# Minibinder design review: the MraZ interface

The target was the transcriptional regulator MraZ from an Actinomycetes bacterium, possibly a single domain of the protein.

Target sequence: MVFTGTYERSLDGKGRLVLPPKHRAKLPMGGYLTPHAGCLALFPTDVFEEMLSHMREQVRAGELERAALVGASTSAEEVELDAQGRIVLPPRLRSFAALENEVVVTGVYDHVEIWSAASWQLASDSFTDSAVTVFANGRGV

Starting minibinder, 67 residues: SFLDQLKGLSKDEKIEALLAHFVKVFGRAYRSNVERDGPLSPEQARGIFESLWYVYSEVLEKIEAEQ

This is the structural model for those sequences.
Amino acid sequence: MVFTGTYERSLDGKGRLVLPPKHRAKLPMGGYLTPHAGCLALFPTDVFEEMLSHMREQVRAGELERAALVGASTSAEEVELDAQGRIVLPPRLRSFAALENEVVVTGVYDHVEIWSAASWQLASDSFTDSAVTVFANGRGV
Amino acid sequence: SFLDQLKGLSKDEKIEALLAHFVKVFGRAYRSNVERDGPLSPEQARGIFESLWYVYSEVLEKIEAEQ
């Protein structure tokens, strides 16, 4: 399952976000919303549970500190789609990512990221330049 | 875009413009969250700052690396 595409959206007065149809189709049961560097990440339930399971094995093997697993578990919030295909972004996470009314929702392989429009504008020039280089080198358009 | 507005400025001018823009965007994001959800805890305010600074510090590093 691969998430791609970048979409502009607005949060409503209750902090709800209508997921783009292509992303929503791959998140039928919603998922887990987590802090991420500069943004929020939304993982499908099975992807997030596998991530935690893998971290647990790393802790058992001494390859990861238990504090990291606890932090990942306690910082994440489960979100569900409502009948209109919206998720409620919890206030704590909206403030964490400095979200305003205008947001950008973008697919990043195995998850979706939610960015403030302001942060995305600064970050995206680098992403676009890198993608053009990759595609020009025979990987895409 | 804001990055387009930096073209033609000296390194010092770019840094000053970037940091001023950071202060403006931080204040706007803070007010937007207060307007929607009421007063923010210190932890929420810190989150806004850290998330924005993560993005701005990446741009700052690129400017500082310019010849």

The site on MraZ comprised a helical stretch from P91 to A97, the following loop from A98 to N101, a short loop at A37 and G38, and a helical region from A118 to D129. The binder faced it mainly with helices 2 and 3. Every structure and binding effect described here was computed, and none was measured. Each candidate was made from, and compared with, the parent sequence, meaning the best design up to that point.

## Around the target's R94 and the A37 loop

The first candidate carried D37H. Binder D37, on helix 2, lay against target P91 and formed a salt bridge with R94. Predicted binding was much weaker, and no reliable bound structure emerged. Histidine cannot supply a negative charge, so loss of the pairing with R94 was the likely cause.

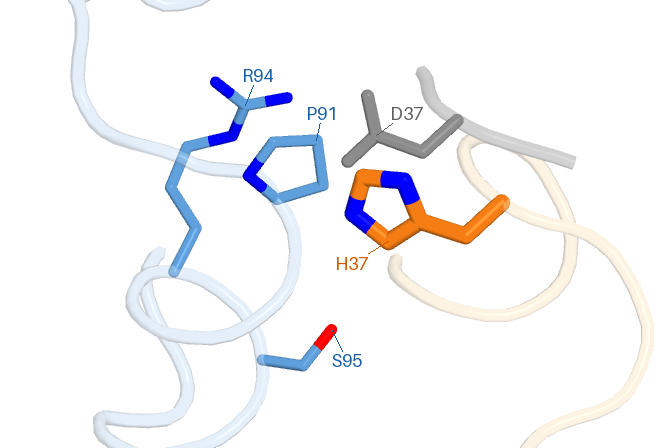
Binder substitution D37H near target P91, R94 and S95, with the old side chain in gray, the new one in orange and target residues in blue. These views use one predicted model apiece and draw its polar contacts as dashes; a bond that most other predictions lack is treated as absent in the text.

Y54Q replaced a helix 3 tyrosine that rested on target A37. The modelled interaction became far weaker. Glutamine still reached A37, which suggested that touching this loop was not enough and that the broad aromatic ring mattered, either for covering the loop or for the binder's own packing.

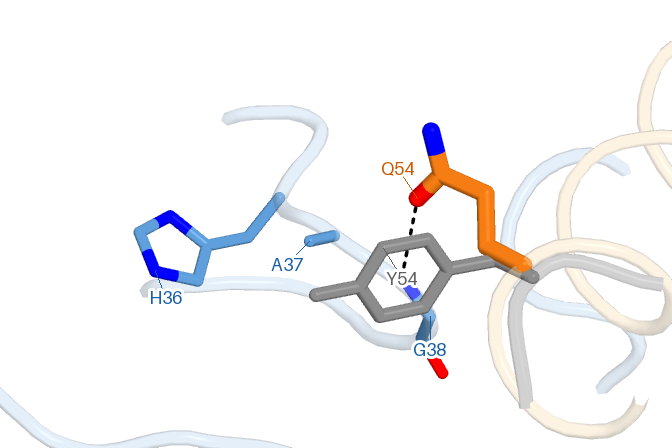
Binder substitution Y54Q beside target H36, A37 and G38.

In A29F+S32A+V59I, the original binder A29 contacted target A98 and E100, S32 contacted E100, and V59 only grazed L122. This candidate was far inferior by the score and could not be placed on the target with confidence. A phenyl ring may have been too large for the alanine's space, although the three substitutions could not be separated.

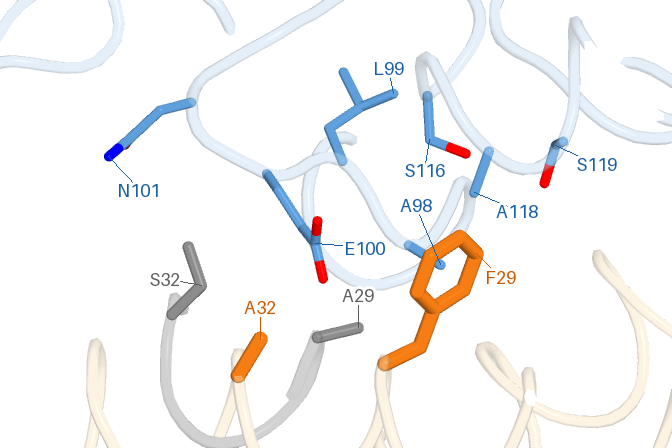
Binder substitutions A29F and S32A near target A98 to N101, S116, A118 and S119.

L3I+D37F+L52F changed one residue in each binder helix. L3 had touched target L122 and D125, D37 had paired with R94 beside P91, and L52 had sat on A98. The combination was predicted to impair binding severely, and its placement was uncertain. Like D37H, it removed the acid facing R94, but either leucine substitution could also have contributed.

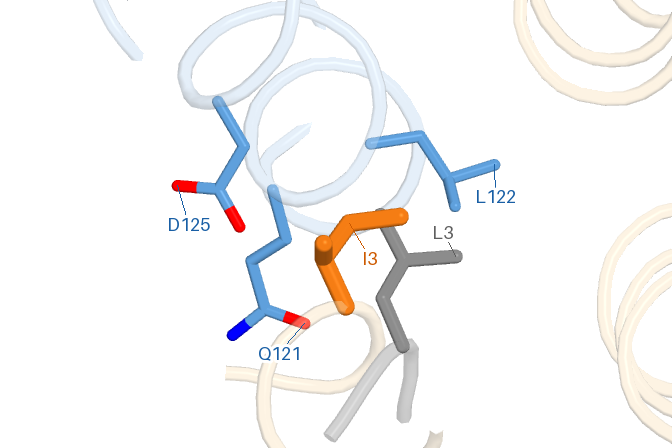
Binder substitution L3I near target Q121, L122 and D125.

Next came L3Y+R28H+S51W. Besides the contacts of binder L3 with target L122 and D125, this involved the salt bridge from R28 to target E100, and S51, which touched A97 and hydrogen-bonded to the F96 backbone. The candidate was predicted to bind much worse, with no dependable binding mode. Losing the charge pair and putting tryptophan in a serine's space were both plausible causes.

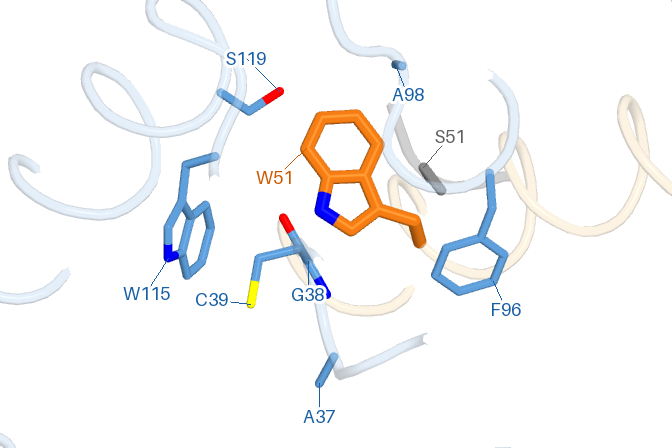
Binder substitution S51W among target A37, G38, C39, F96, A98, W115 and S119.

Y54D returned to the binder tyrosine on target A37. Predicted binding was far weaker, and the short aspartate only brushed A37 and G38. With two different polar replacements faring poorly, the position appeared to need a large, mostly nonpolar surface. The starting design remained the parent sequence.

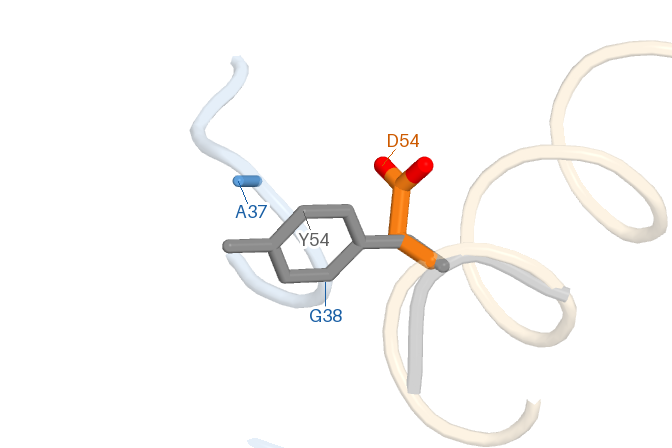
Binder substitution Y54D beside target A37 and G38.

## Binder helix 3 and the target's A118–D129 region

E58M altered a binder glutamate that had no consistent contact with the target. It was predicted to improve binding and was carried forward. The methionine made only light contact with target S126 and F127, so the contacts explained little. A flexible nonpolar chain may have suited the neighborhood of F127 better than an acid did.

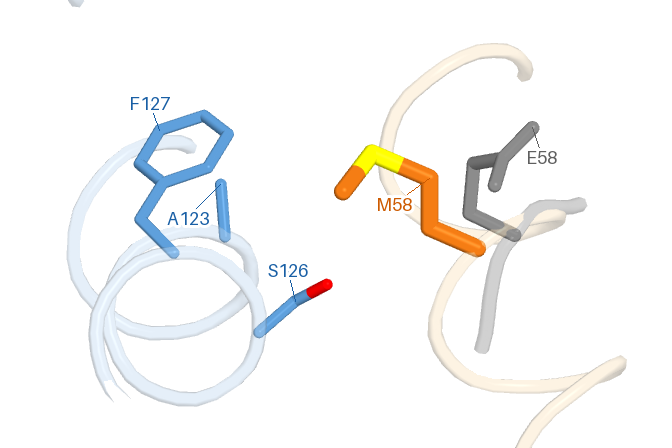
Binder substitution E58M near target A123, S126 and F127.

V55F enlarged a binder valine that sat against target S119, L122 and A123. The candidate was inferior by the score. Phenylalanine kept those neighbors and added G38 and W115, but binder Q44 lost its hydrogen bond to target S95, S51 left G38, and V59 left L122. Although binder R36 and I48 gained contacts, the ring had probably shifted a helix that fitted better with valine.

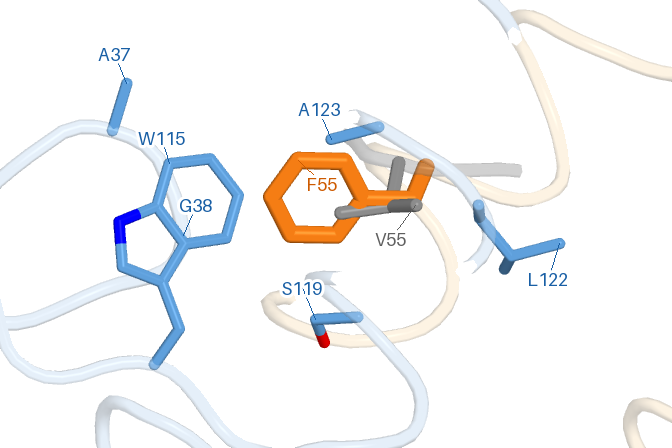
Binder substitution V55F among target A37, G38, W115, S119, L122 and A123.

## Around the target's S95–N101 stretch

N33Y+Q44S+Y56R affected three binder contacts. N33 had lain against target S95 and hydrogen-bonded to the L99 backbone, Q44 had hydrogen-bonded to S95, and Y56 had rested on L122. The modelled interaction became much weaker, and no trustworthy complex was obtained. Tyrosine was unlikely to reproduce the asparagine's short-range backbone bond, though its share of the loss was unknown.

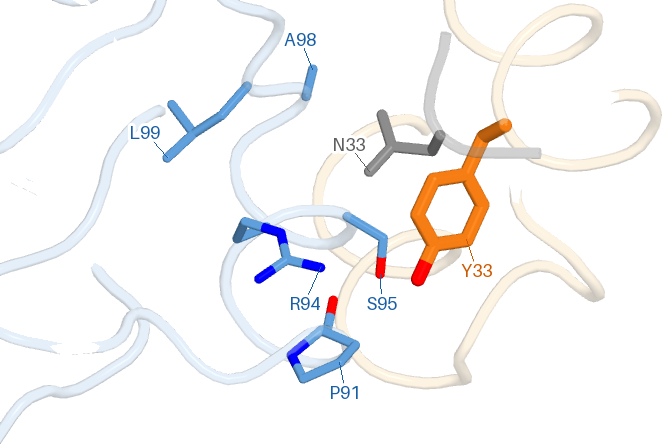
Binder substitution N33Y, overlaid on the parent's pose, near target P91, R94, S95, A98 and L99.

A29K lengthened the binder alanine that sat on target A98. Predicted binding was far weaker. The lysine kept that contact, hydrogen-bonded to the A98 backbone and formed a salt bridge with E100. However, binder R28 and S32 no longer packed against E100, and N33 exchanged its packing on S95 for a hydrogen bond. The likely lesson was that new polar bonds could not make up for disturbing the close fit of helix 2.

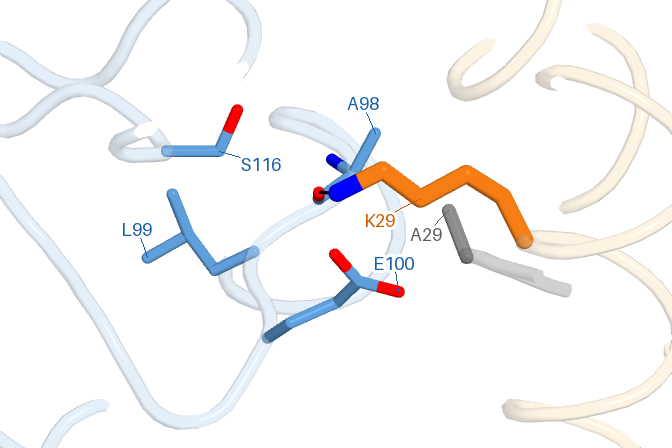
Binder substitution A29K near target A98, L99, E100 and S116.

The candidate L3E+A29V+V59E changed the same binder alanine on target A98, together with L3, which touched L122 and D125, and V59, which touched L122. It was predicted to bind far worse. E3 put a negative charge near target D125, and E59 hardly reached L122. V29 contacted A98 and E100, but binder R28, S32 and N33 lost the same packing as with A29K. Charge repulsion, poorer nonpolar contact and crowding at position 29 could each have played a part.

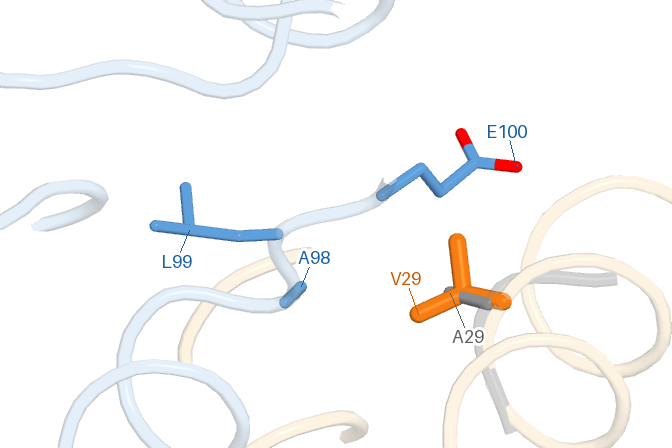
Binder substitution A29V beside target A98, L99 and E100.

R36K+I48M+S51T combined three conservative substitutions. Binder R36 had lain near the like-charged target R94 and hydrogen-bonded to the L99 backbone. I48 had covered S95 and A98, while S51 had touched G38 and A97 and hydrogen-bonded to the F96 backbone. This candidate was superior by the score and became the parent sequence.

K36, still near target R94, hydrogen-bonded to N101, and M48 kept the isoleucine's partners. T51 retained the serine's contacts and also packed against F96, plausibly because its extra methyl filled a small gap. Elsewhere, binder F2 replaced L3 on target L122, and L40 met S95 as Q44 lost its hydrogen bond there. No single substitution could be credited with the gain.

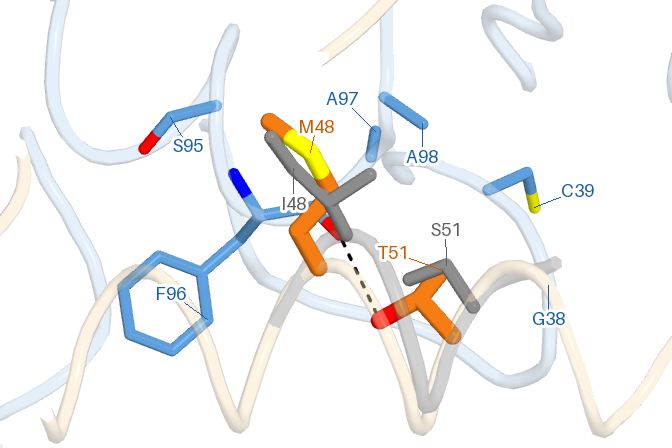
Binder substitutions S51T and I48M near target G38, C39 and S95 to A98.

S32G removed a binder side chain that by then only skimmed target E100. Predicted binding was essentially unchanged, and the parent sequence was kept. Glycine made no lasting contact, so the serine appeared to contribute little.

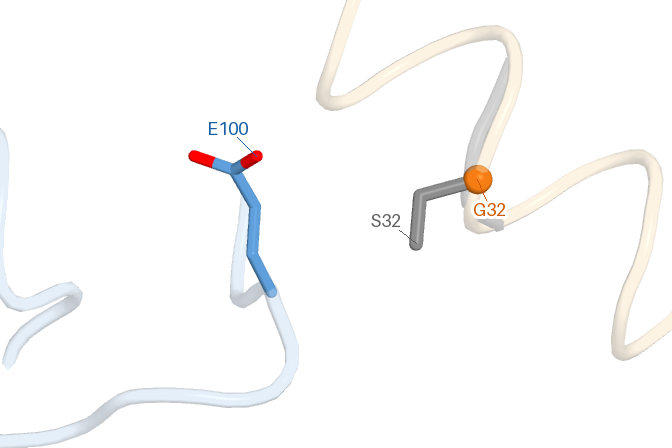
Binder substitution S32G near target E100.

In F2W+V25A+D37E, the original binder F2 rested on target L122, V25 rested on A118, and D37 touched P91 and paired with R94. The substitutions were predicted to impair binding. W2 and E37 preserved their predecessors' contacts, including the salt bridge, whereas A25 no longer reached A118 and binder A29 lost E100. The drop was milder than in the candidates lacking an acid at position 37, consistent with a need for that charge. Its source remained unresolved, with the lost A118 contact one possibility.

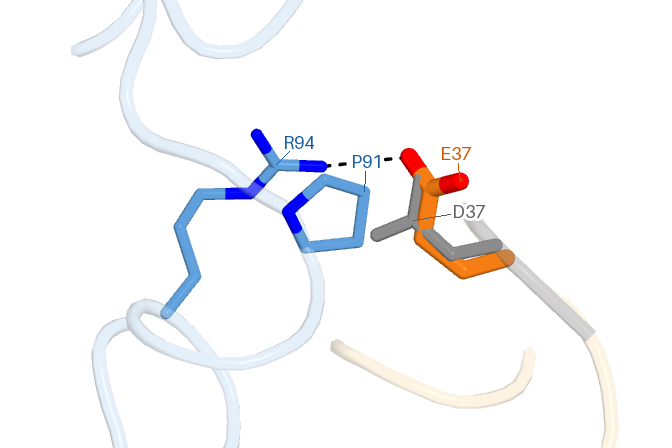
Binder substitution D37E beside target P91 and R94.

## Side chains along binder helices 2 and 3

L52W placed tryptophan where a binder leucine had sat on target A98. The modelled interaction became much weaker. The indole reached A118 and S119 as well as A98, and binder H21 and M58 gained contacts, but A29 came off A98 and L40 came off S95. The larger residue probably crowded a patch that binder positions 29 and 52 had shared.

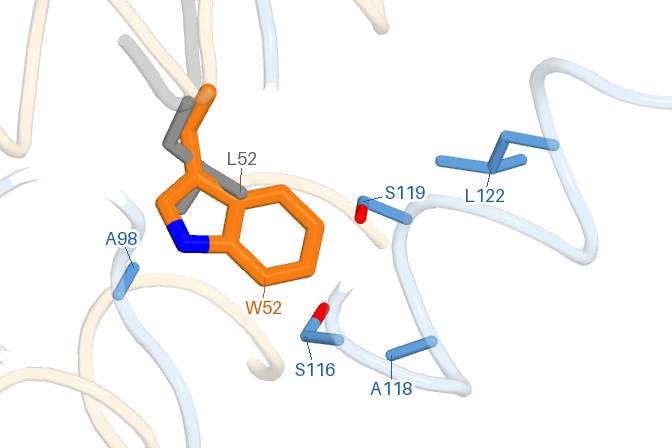
Binder substitution L52W among target A98, S116, A118, S119 and L122.

K36E reversed the charge of the binder lysine that hydrogen-bonded to target N101 and lay close to R94. The candidate was far inferior by the score. Although an acid near R94 might have seemed complementary, E36 formed no salt bridge and only packed against P91. The N101 bond disappeared, binder R28 and A29 lost their packing on E100, and N33 lost a bond to the S95 backbone. Position 36 apparently served as a hydrogen-bond donor to the target loop, a role open to lysine and arginine but not to glutamate.

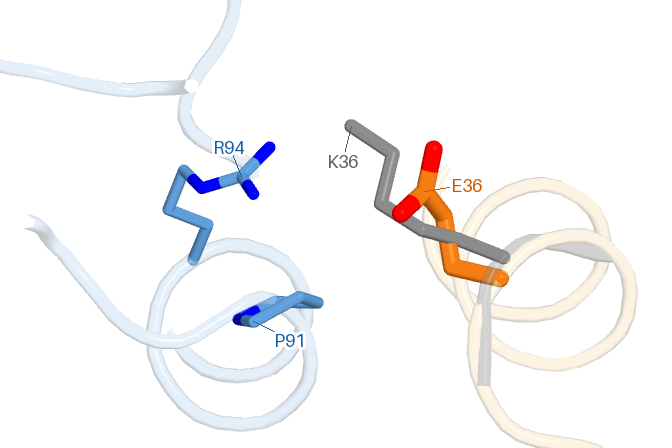
Binder substitution K36E near target P91 and R94, with the parent binder overlaid on the candidate's pose.

N33Q added one methylene to the binder asparagine, which lay against target S95 and hydrogen-bonded to the backbones of both S95 and L99. Predicted binding was far weaker. Glutamine still touched S95 but made neither bond. Backbone partners have little freedom to move, so the amide probably had to sit at exactly the asparagine's reach.

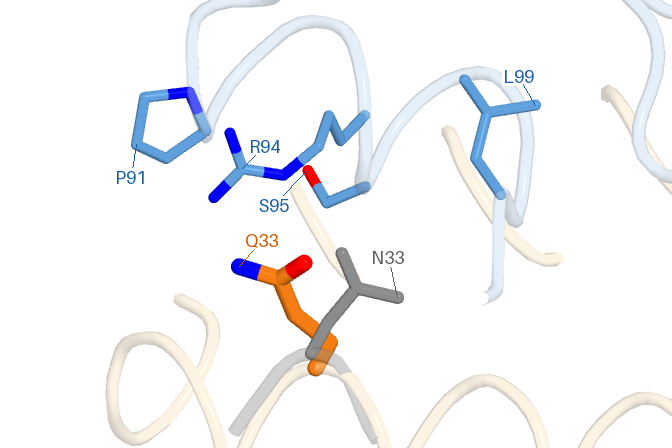
Binder substitution N33Q near target P91, R94, S95 and L99.

N33Q+E43K+V55M paired that substitution with changes at binder E43, which had no persistent target contact, and V55, which nestled against target G38, S119 and L122. It was predicted to bind much worse, and its position on the target was unreliable. N33Q alone had already caused a large loss, so little could be concluded about the other two.

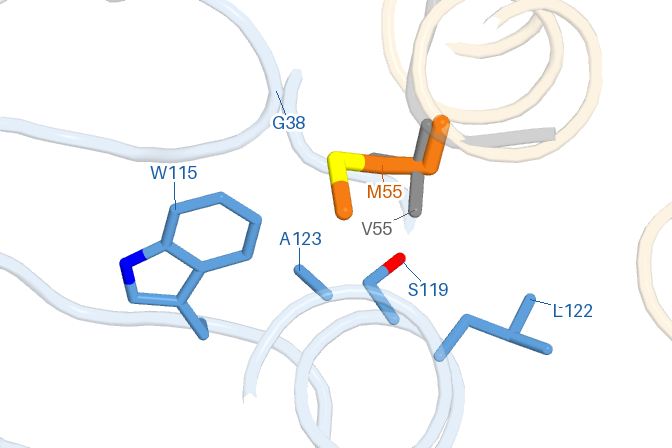
Binder substitution V55M, overlaid on the parent's pose, among target G38, W115, S119, L122 and A123.

Y56H exchanged the binder tyrosine on target L122 for a smaller ring. The modelled interaction became stronger, and the substitution was kept. Histidine stayed on L122, binder H21 joined it there, and M58 gained contact with A123, while L40 left S95. The smaller ring may have let neighboring side chains settle more closely against the target helix.

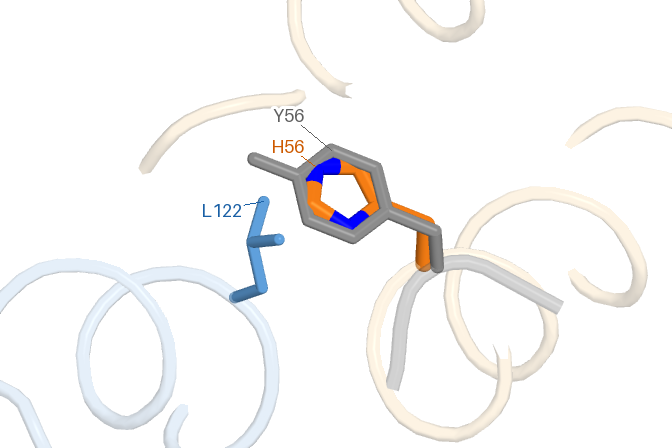
Binder substitution Y56H beside target L122.

## The resulting design and what MraZ wants from a binder

The best design carried R36K+I48M+S51T+Y56H+E58M. It was predicted to bind far better than the starting design, and its interface was modelled with confidence.

Final sequence: SFLDQLKGLSKDEKIEALLAHFVKVFGRAYRSNVEKDGPLSPEQARGMFETLWYVHSMVLEKIEAEQ

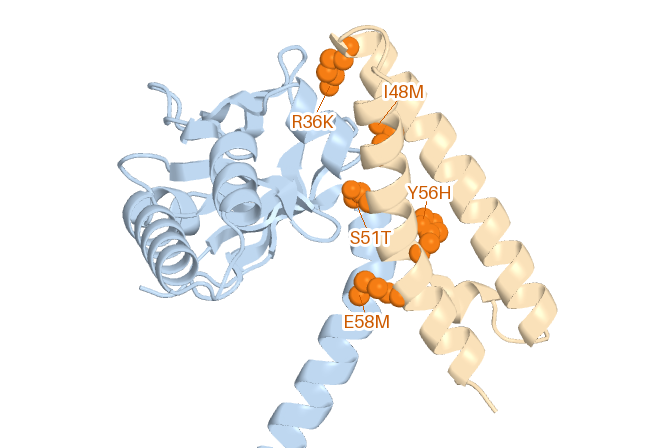
The whole final complex, with the target in pale blue, the binder in pale orange and side chains that differ from the start as orange spheres.

On binder helix 2, the predictions favored precisely placed polar groups: an acid at 37 for target R94, asparagine at 33 for the S95 and L99 backbones, and a long hydrogen-bond donor such as lysine at 36 for N101. Binder R28 paired with target E100 and V25 covered A118, though neither was changed alone. Position 29 was best left as alanine against target A98, while position 32 tolerated glycine.

On binder helix 3, the predictions favored closely fitting, mostly nonpolar side chains: leucine at 52 on target A98, tyrosine at 54 on A37 and G38, valine at 55 against S119 and L122, histidine at 56 on L122, and methionine at 58 near A123 and F127. Binder M48 and T51 suited the target's S95–A98 stretch, although they were supported only as a group with K36.

The predictions argued against removing the acid at binder position 37, adding one at 36, lengthening N33, replacing Y54 with a smaller polar residue, or adding bulk at 29, 52 or 55. Larger side chains at those three positions reached more of the target but cost their neighbors contacts, and the modelled interface favored substitutions that preserved the fit of both helices.